The site on this bacterial DUF2283 domain-containing protein offers a binder little greasy surface. Its strands and the adjoining loop present hydroxyl groups, backbone amides and charges of both signs, all of which interact well with water, so a binder has to compensate for the hydration it displaces.

The target sequence is: MQSTTYTYDETSDTLSISFAPGERATGVELTDHIILRINKAERRAIGMTVLDYSLVAQATEIGPRSFPLIGLMELSAEMRELVIDILRREPVNEIVALSAYTPSMSEQIPIIWLHPLTISA

The starting design is a 69-residue minibinder: SEILNEFKRLDQKYSDYIRIEVGHNVVDLHLRDGDFYQYVFDPKLSDEESLRIILEKNKEIVKELVAQN

Co-folded model of the target and the binder:
């Protein structure tokens, strides 16, 4: 059974999360700060990279920070479906949560935020 | 250090195929198609021992890439 490995680089403020070290992966930029690494053929998460981790993970007075998933808009419909599927399943759904920001009932903007405490190993 | 120089030499020699980034407890081997491999240091080994093992794995990947092309 593979365990999730967390590696934090204080110099670059980057958290690297590995579910399957040494496996070939495709990087998918979800936001400016969050990259998902996947195996497309097996529909499986390989890892995640969180840039500016101390800022991204810092809660606000109201709650955790959330970010629009602007990278999903750049994907084909097939790739977007795959990425959303991976985000909703273990192990990724234990690290991030998805939601829809709804400025009006005809509008949905997908957003993502980091679960608290799941990043510490 | 000697091991980091070996990574740099591999990166320079095969820059048409790969780019290597040595980070904190990880090594990323980037391919030209945008895919990459990430290797994590073994916490039971020294950093140099982990890097030595990872270097050999990177050499194997490069050998396969060259053979395919």
């Amino acid at each position: 059974m593979q365990s999730t490995t967390y590696t934090y680089d204080e110099t670059s403020d980057t958290l690297s999360i590995s579910f399957a070290p040494g496996e070939r992966a495709t990087g998918v930029e979800l936001t400016d700060h969050i990259i998902l690494r996947i195996n497309k053929a097996e529909r499986r998460a390989i890892g995640m990279t969180v840039l500016d981790y101390s800022l991204v993970a810092q809660a606000t007075e109201i709650g955790p920070r959330s970010f629009p998933l602007i990278g999903l808009m750049e994907l084909s419909a097939e790739m977007r479906e795959l990425v959303i599927d991976i985000l909703r399943r273990e192990p990724v759904n234990e690290i991030v949560a998805l939601s829809a920001y709804t400025p009006s009932m005809s509008e949905q903007i997908p957003i993502i935020w980091l679960h608290p405490l799941t990043i510490s190993a | 250090s000697e091991i980091l120089n070996e990574f740099k030499r591999l990166d320079q020699k095969y820059s048409d195929y790969i780019r290597i980034e040595v980070g904190h407890n990880v090594v990323d081997l980037h391919l030209r198609d945008g895919d990459f491999y990430q290797y994590v240091f073994d916490p039971k080994l020294s950093d140099e021992e982990s890097l030595r093992i990872i270097l050999e794995k990177n050499k194997e990947i490069v050998k396969e890439l060259v053979a395919q092309n």

All structures and outcomes described here come from structure prediction, and none rests on a binding measurement.

In the starting model, the binder's third strand, from Asp35 to Tyr39, runs along target residues Gly22 to Thr26 and also reaches target Ser16 and Arg37. Binder Leu31 and Asp33 meet target Arg24, while binder His24, Asn25 and Val26 form a smaller patch on target Thr7 and Asp9. Every substitution is in the binder. Each variant is built on and compared with the working design, the best one so far, which is initially the starting sequence.

Tyr37 to Gln, in the third strand, is inferior by the score. The tyrosine lies against target Glu23 and Arg24, whereas the glutamine variant cannot be placed on the target with confidence. Glutamine can still form hydrogen bonds, but it probably lacks the broad face needed to cover the aliphatic parts of these two residues.

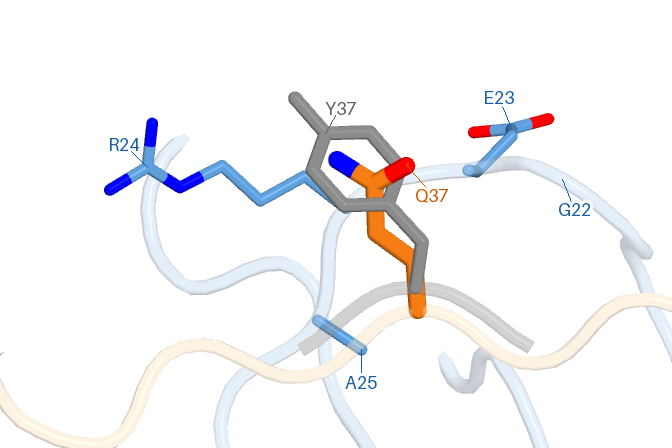
Tyr37 to Gln is laid onto the earlier pose, with the old side chain in gray, the new one in orange and target Gly22, Glu23, Arg24 and Ala25 in blue. Throughout, dashed lines are the polar contacts of just the one model drawn; only those that persist from model to model count as bonds in the text.

The calculation disfavors Tyr37 to Glu. The ring's contacts with target Glu23 and Arg24 give way to an uncertain binding mode. A carboxylate could in principle pair with the arginine, but it would also sit near the target's glutamate, and any attraction apparently fails to make up for the missing ring.

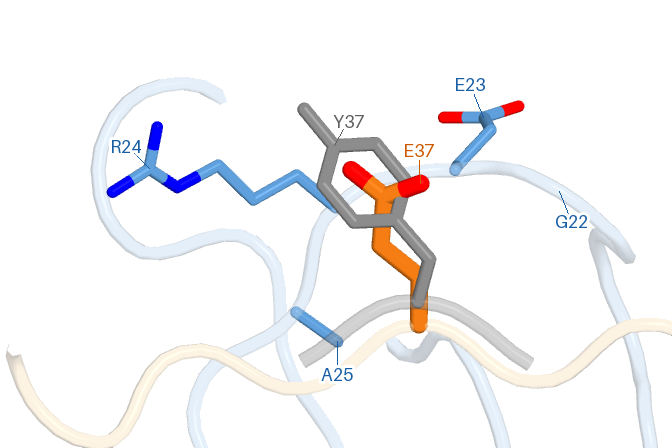
Tyr37 to Glu is superposed on the earlier pose beside target Glu23 and Arg24.

With Asn25 to His and Gln38 to Ser together, the modelled interaction gets weaker. In the working design, loop residue Asn25 rests on target Thr7, and Gln38 hydrogen bonds to target Ser16 and Arg37 while its backbone pairs with target Gly22. The variant yields no reliable complex. Serine may be too short to reach the partners of glutamine, but the effects of the two substitutions cannot be separated.

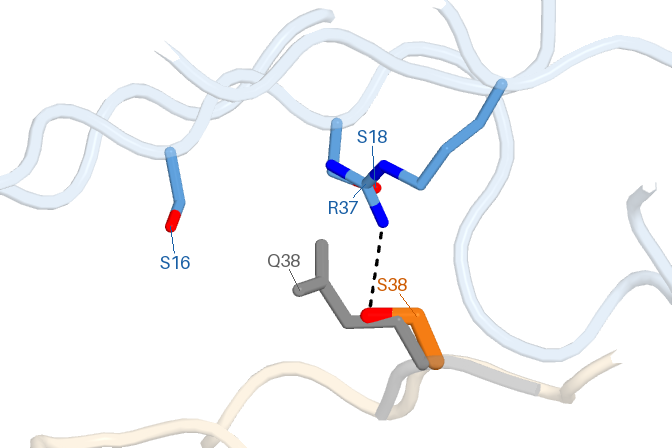
Gln38 to Ser is shown with target Ser16, Ser18 and Arg37.

Asp33 to Tyr, in the loop before the third strand, is disfavored by the calculation. The aspartate forms a salt bridge with target Arg24, and with tyrosine in its place the binder's position becomes doubtful. Loss of the charge pair is a likely cause, although the added bulk may contribute.

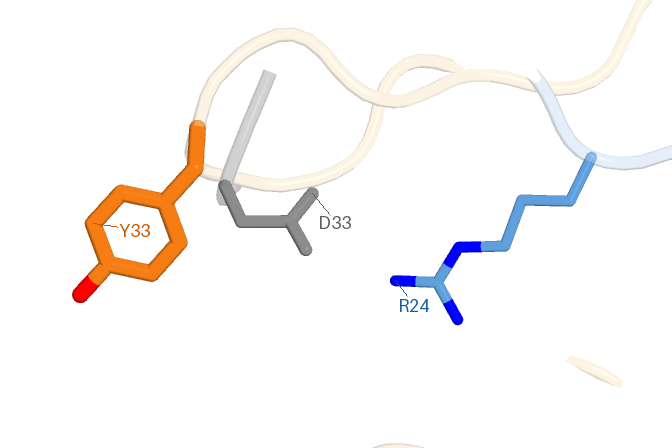
Asp33 to Tyr appears next to target Arg24.

Asp35 to Asn is inferior by the score. Asp35 contacts target Arg24, Ala25 and Thr26, forming a salt bridge with the arginine and a hydrogen bond with the threonine. The variant has no well-defined placement. Because asparagine keeps nearly the same size and shape, the comparison points to the negative charge as the important property.

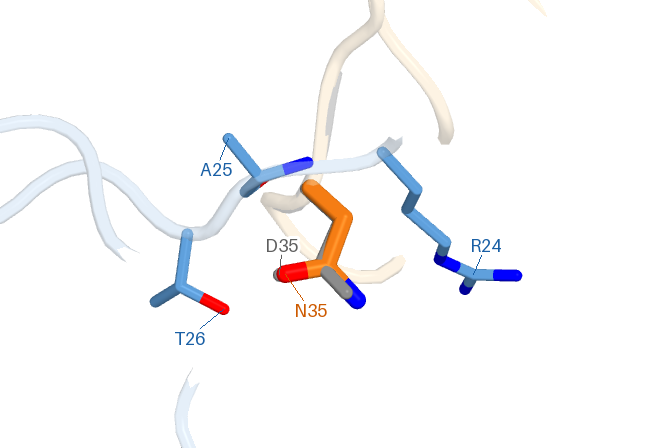
Asp35 to Asn is overlaid on the earlier pose with target Arg24, Ala25 and Thr26.

Asp35 to Met weakens the modelled interaction. Methionine is flexible and could lie along an arginine side chain, but it cannot reproduce the salt bridge to target Arg24 and is a poor hydrogen-bond partner for target Thr26. No dependable arrangement emerges, which suggests that nonpolar contact does not replace these polar links.

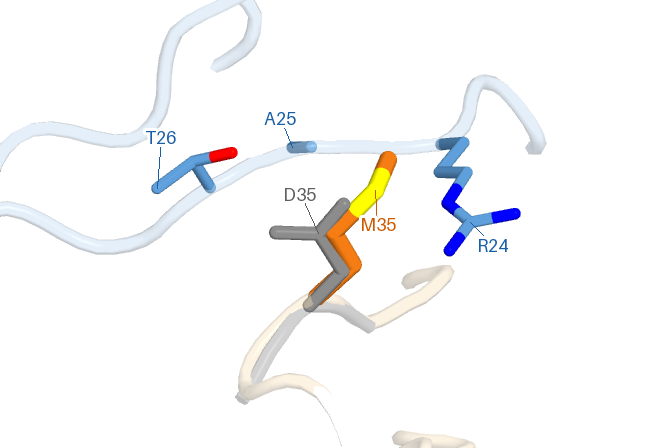
Asp35 to Met is set on the earlier pose near target Arg24, Ala25 and Thr26.

The Gln38 to Tyr variant is disfavored by the calculation. Glutamine's slender amide side chain sits within hydrogen-bonding reach of target Ser16 and Arg37, while the contacts of the tyrosine cannot be assigned reliably. A rigid ring with a single hydroxyl probably fits less well among these polar groups.

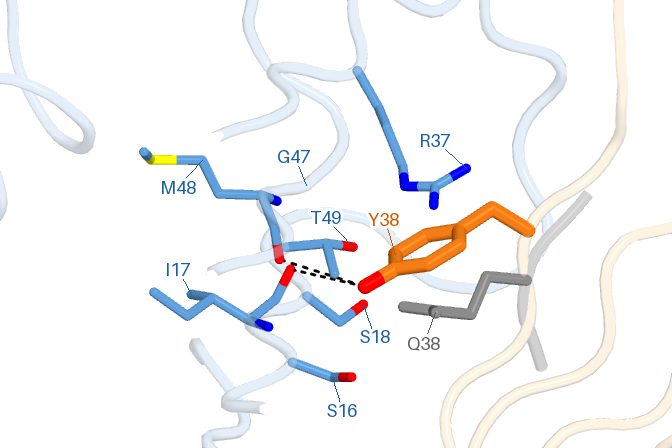
Gln38 to Tyr is drawn among target Ser16, Ser18, Arg37 and Thr49.

For Tyr37 to Asp, the modelled interaction gets weaker. The tyrosine's packing against target Glu23 and Arg24 has no clear successor, since the variant does not dock convincingly. Aspartate offers even less surface than glutamate. As neutral glutamine is also inferior here, the absent ring is a simpler explanation than charge repulsion alone.

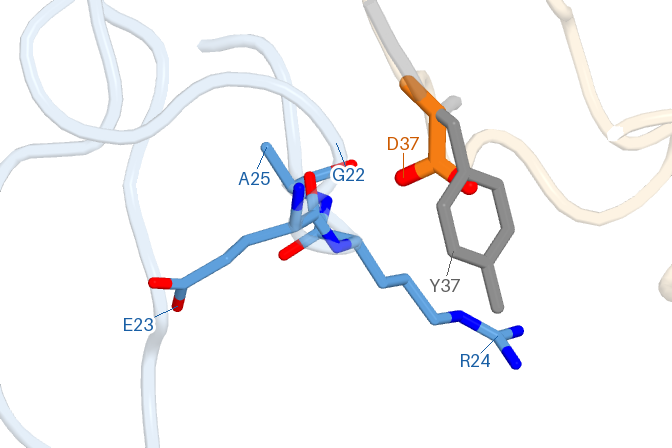
Tyr37 to Asp is placed on the earlier pose alongside target Gly22 to Ala25.

Tyr39 to Lys, further along the third strand, is inferior by the score. Tyr39 rests against target Gly22, and the lysine variant leaves the complex poorly determined. Glycine has no side chain and exposes a flat stretch of backbone, which plausibly suits a ring better than a flexible, charged chain.

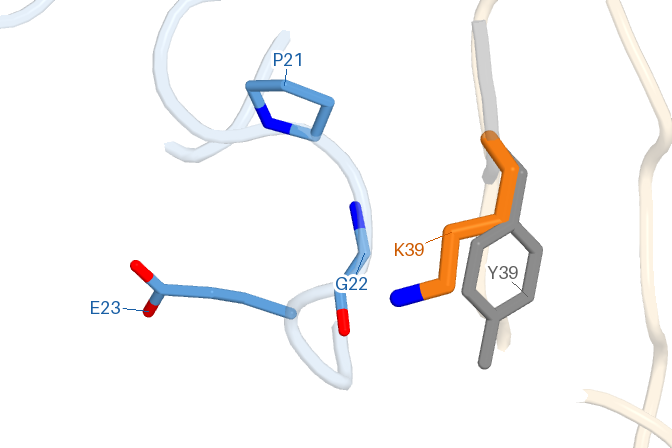
Tyr39 to Lys is superposed on the earlier pose with target Pro21, Gly22 and Glu23.

Tyr37 to Leu is disfavored by the calculation. Leucine supplies nonpolar surface where tyrosine meets target Glu23 and Arg24, yet it gives no trustworthy binding geometry. Hydrophobicity alone therefore seems insufficient. Together with the Gln, Glu and Asp variants, this suggests a need for tyrosine's flat ring, although a role for its hydroxyl is not excluded.

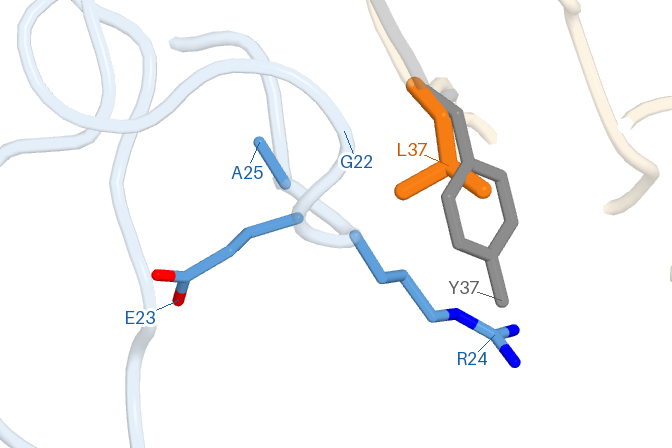
Tyr37 to Leu is laid onto the earlier pose by target Glu23 and Arg24.

The modelled interaction gets weaker with Asp35 to Leu. Leucine branches at the same point as aspartate, but its methyl groups can neither pair with target Arg24 nor hydrogen bond to target Thr26. The binder's placement is uncertain, consistent with a position that depends on the carboxylate more than on shape.

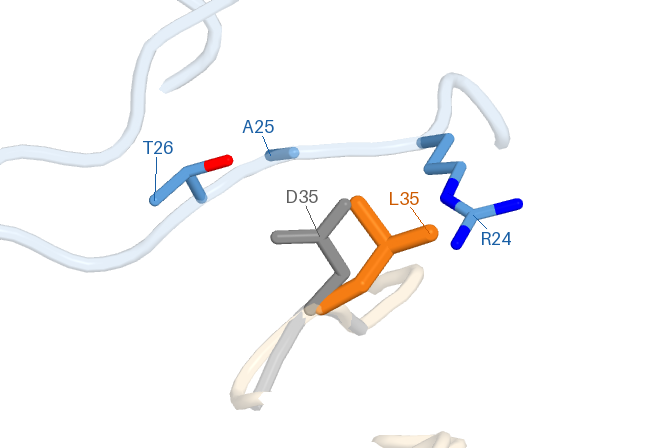
Asp35 to Leu is overlaid on the earlier pose beside target Arg24, Ala25 and Thr26.

His24 to Ser, in a binder loop, is about level with the working design by the score. Histidine leans on target Asp9, and serine replaces that contact with a hydrogen bond to the same residue. Elsewhere, binder Gln38 loses its hydrogen bond to target Ser16. These changes may offset each other or may each matter little, and the substitution is not carried forward.

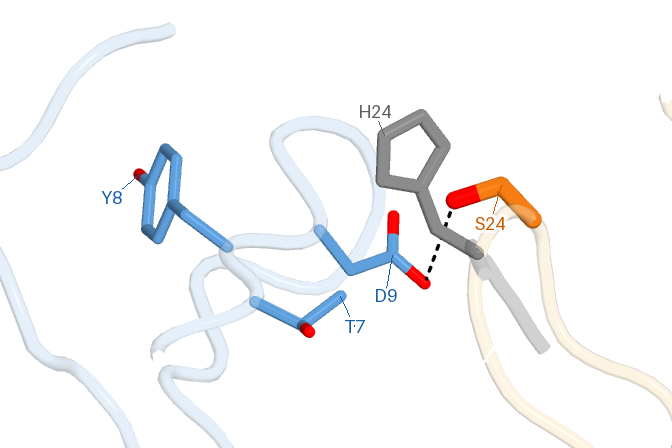
His24 to Ser is shown with target Thr7, Tyr8 and Asp9.

Leu31 to Tyr combined with Asp35 to Leu is inferior by the score. Both original residues contact target Arg24, Leu31 from the second strand and Asp35 from the third, and the variant has no credible docked structure. Asp35 to Leu is already disfavored alone, so the result shows only that a tyrosine at position 31 does not rescue it.

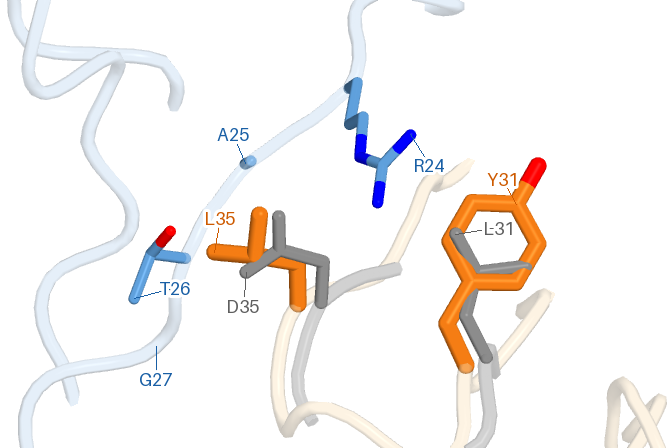
Leu31 to Tyr and Asp35 to Leu are set on the earlier pose with target Arg24 to Gly27.

His24 to Arg leaves the modelled interaction essentially unchanged. The new arginine keeps the contact with target Asp9 and adds a salt bridge to it, plus a hydrogen bond to target Thr11. The bond from binder Gln38 to target Ser16 is again lost. The extra polar contacts may only repay the cost of desolvating and ordering a long side chain, and the working design keeps His24.

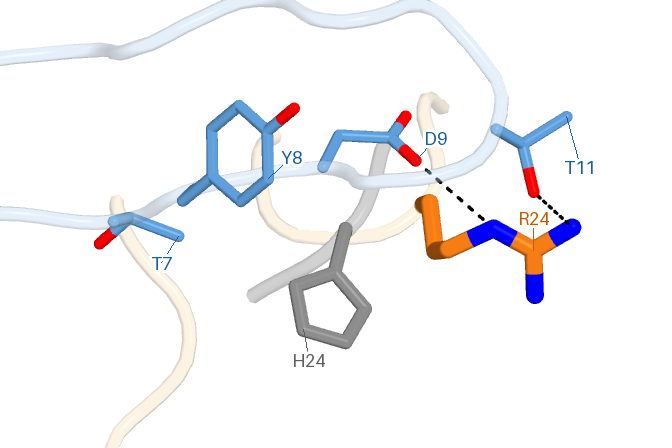
His24 to Arg appears with target Thr7, Tyr8, Asp9 and Thr11.

The calculation disfavors Leu31 to Gln. Leucine sits against target Arg24, whereas the similarly sized but polar glutamine leaves the binding mode unresolved. The arginine appears to benefit from a nonpolar neighbor for its aliphatic stem, in addition to acidic partners for its charged tip.

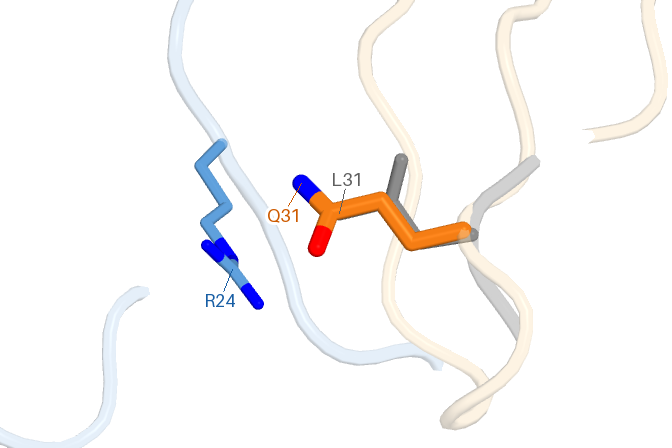
Leu31 to Gln is superposed on the earlier pose next to target Arg24.

Tyr39 to Phe is superior by the score and enters the working design. Phenylalanine lies on target Gly22 as tyrosine does. Elsewhere, binder Asn25 no longer packs against target Thr7, and binder Gln38 loses its hydrogen bond to target Ser16, so the contacts do not explain the gain. Taken with the lysine result, it suggests that this position prefers a ring without a polar tip.

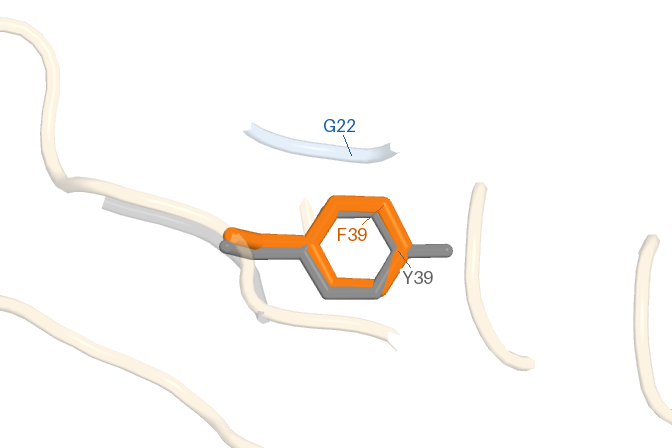
Tyr39 to Phe is drawn with target Gly22.

On the Phe39 background, Asp35 to Val makes the modelled interaction much weaker. Valine can form neither the aspartate's salt bridge to target Arg24 nor a side-chain hydrogen bond to target Thr26, and the complex is no longer predicted with confidence. Loss of charge again fits the result. Because the working design has changed, the larger drop does not establish that valine is less suitable than Asn, Met or Leu.

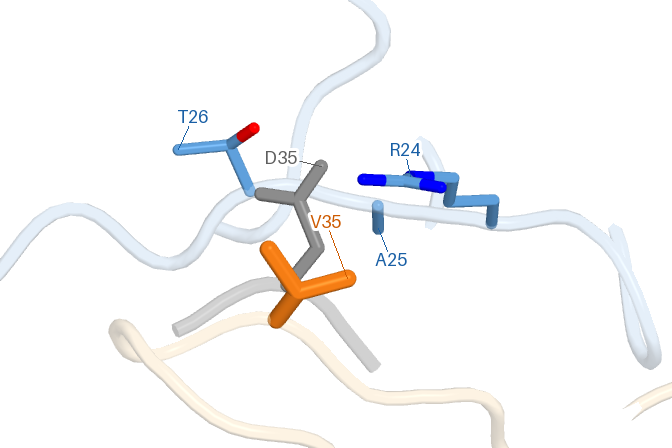
Asp35 to Val is shown beside target Arg24, Ala25 and Thr26.

His24 to Val together with Asn25 to Gly is favored by the calculation, and both substitutions join Phe39 in the working design. Valine takes over the histidine's contact with target Asp9, while glycine, like the asparagine before it, only grazes target Thr7. These similar contacts offer no explanation. Glycine may let the loop turn with less strain, but neither substitution is tested alone, so the gain belongs to the pair.

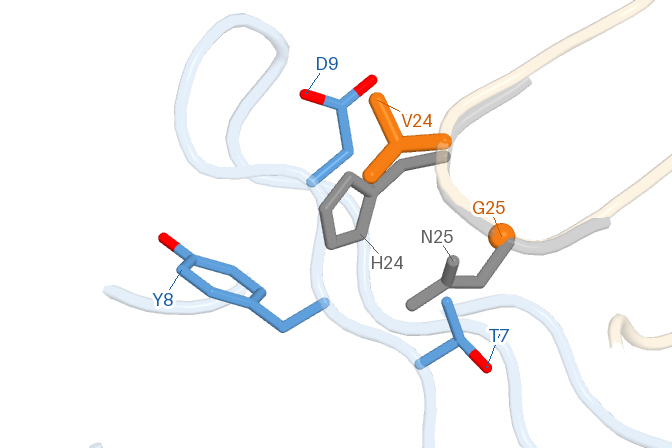
His24 to Val and Asn25 to Gly appear with target Thr7, Tyr8 and Asp9.

Phe36 to Met, in the third strand, is far superior by the score and is retained. Both residues form a backbone hydrogen bond with target Ala25 and press against target Arg37, so no new partner accounts for the large gain. One possibility is that the slimmer, flexible methionine adapts to the arginine better than a rigid ring and lets the paired backbones settle together.

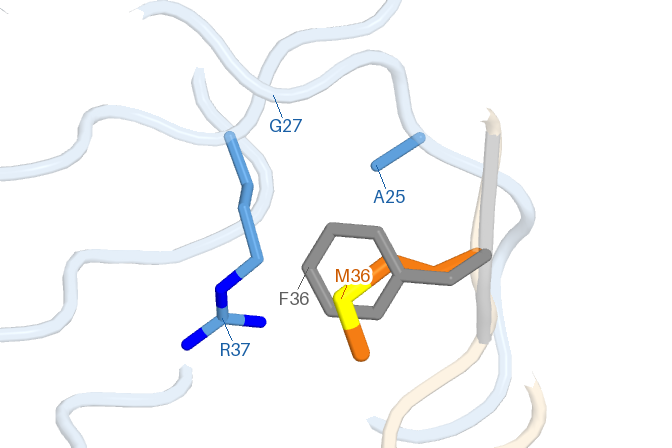
Phe36 to Met is drawn with target Ala25, Gly27 and Arg37.

The best design overall carries His24 to Val, Asn25 to Gly, Phe36 to Met and Tyr39 to Phe. It is far superior to the starting design by the score, and its interface is predicted with confidence.

Its sequence is: SEILNEFKRLDQKYSDYIRIEVGVGVVDLHLRDGDMYQFVFDPKLSDEESLRIILEKNKEIVKELVAQN

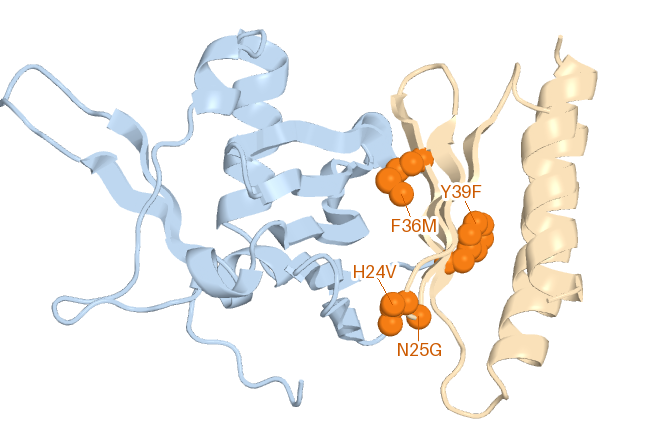
The whole final complex is shown with the target in pale blue, the binder in pale orange and the side chains that differ from the start as orange spheres.

Against this target, the predictions favor a binder strand that pairs through the backbone of positions 36 and 38 with target Ala25 and Gly22, next to a group of side chains surrounding target Arg24. Binder Asp33 and Asp35 supply negative charge for that arginine, with Asp35 also hydrogen bonding to target Thr26. Binder Leu31 adds aliphatic contact, and Tyr37 spreads an aromatic ring across target Glu23 and Arg24.

Along the same strand, the calculation prefers methionine to phenylalanine at position 36, against target Arg37, and phenylalanine at position 39, over target Gly22. Binder Gln38 keeps its hydrogen bond to target Arg37, while its bond to target Ser16 appears dispensable. Binder Val26 and Val40 contact target Thr7 and Pro21, respectively, but are not varied. The loop facing target Asp9 is more tolerant: added polar bonds from position 24 bring no net predicted gain, whereas Val24 and Gly25 are favored as a pair.

The predictions argue against removing either of the two aspartates, replacing Tyr37 with a smaller, nonaromatic residue, or placing polar glutamine at position 31, bulky tyrosine at 38 or charged lysine at 39.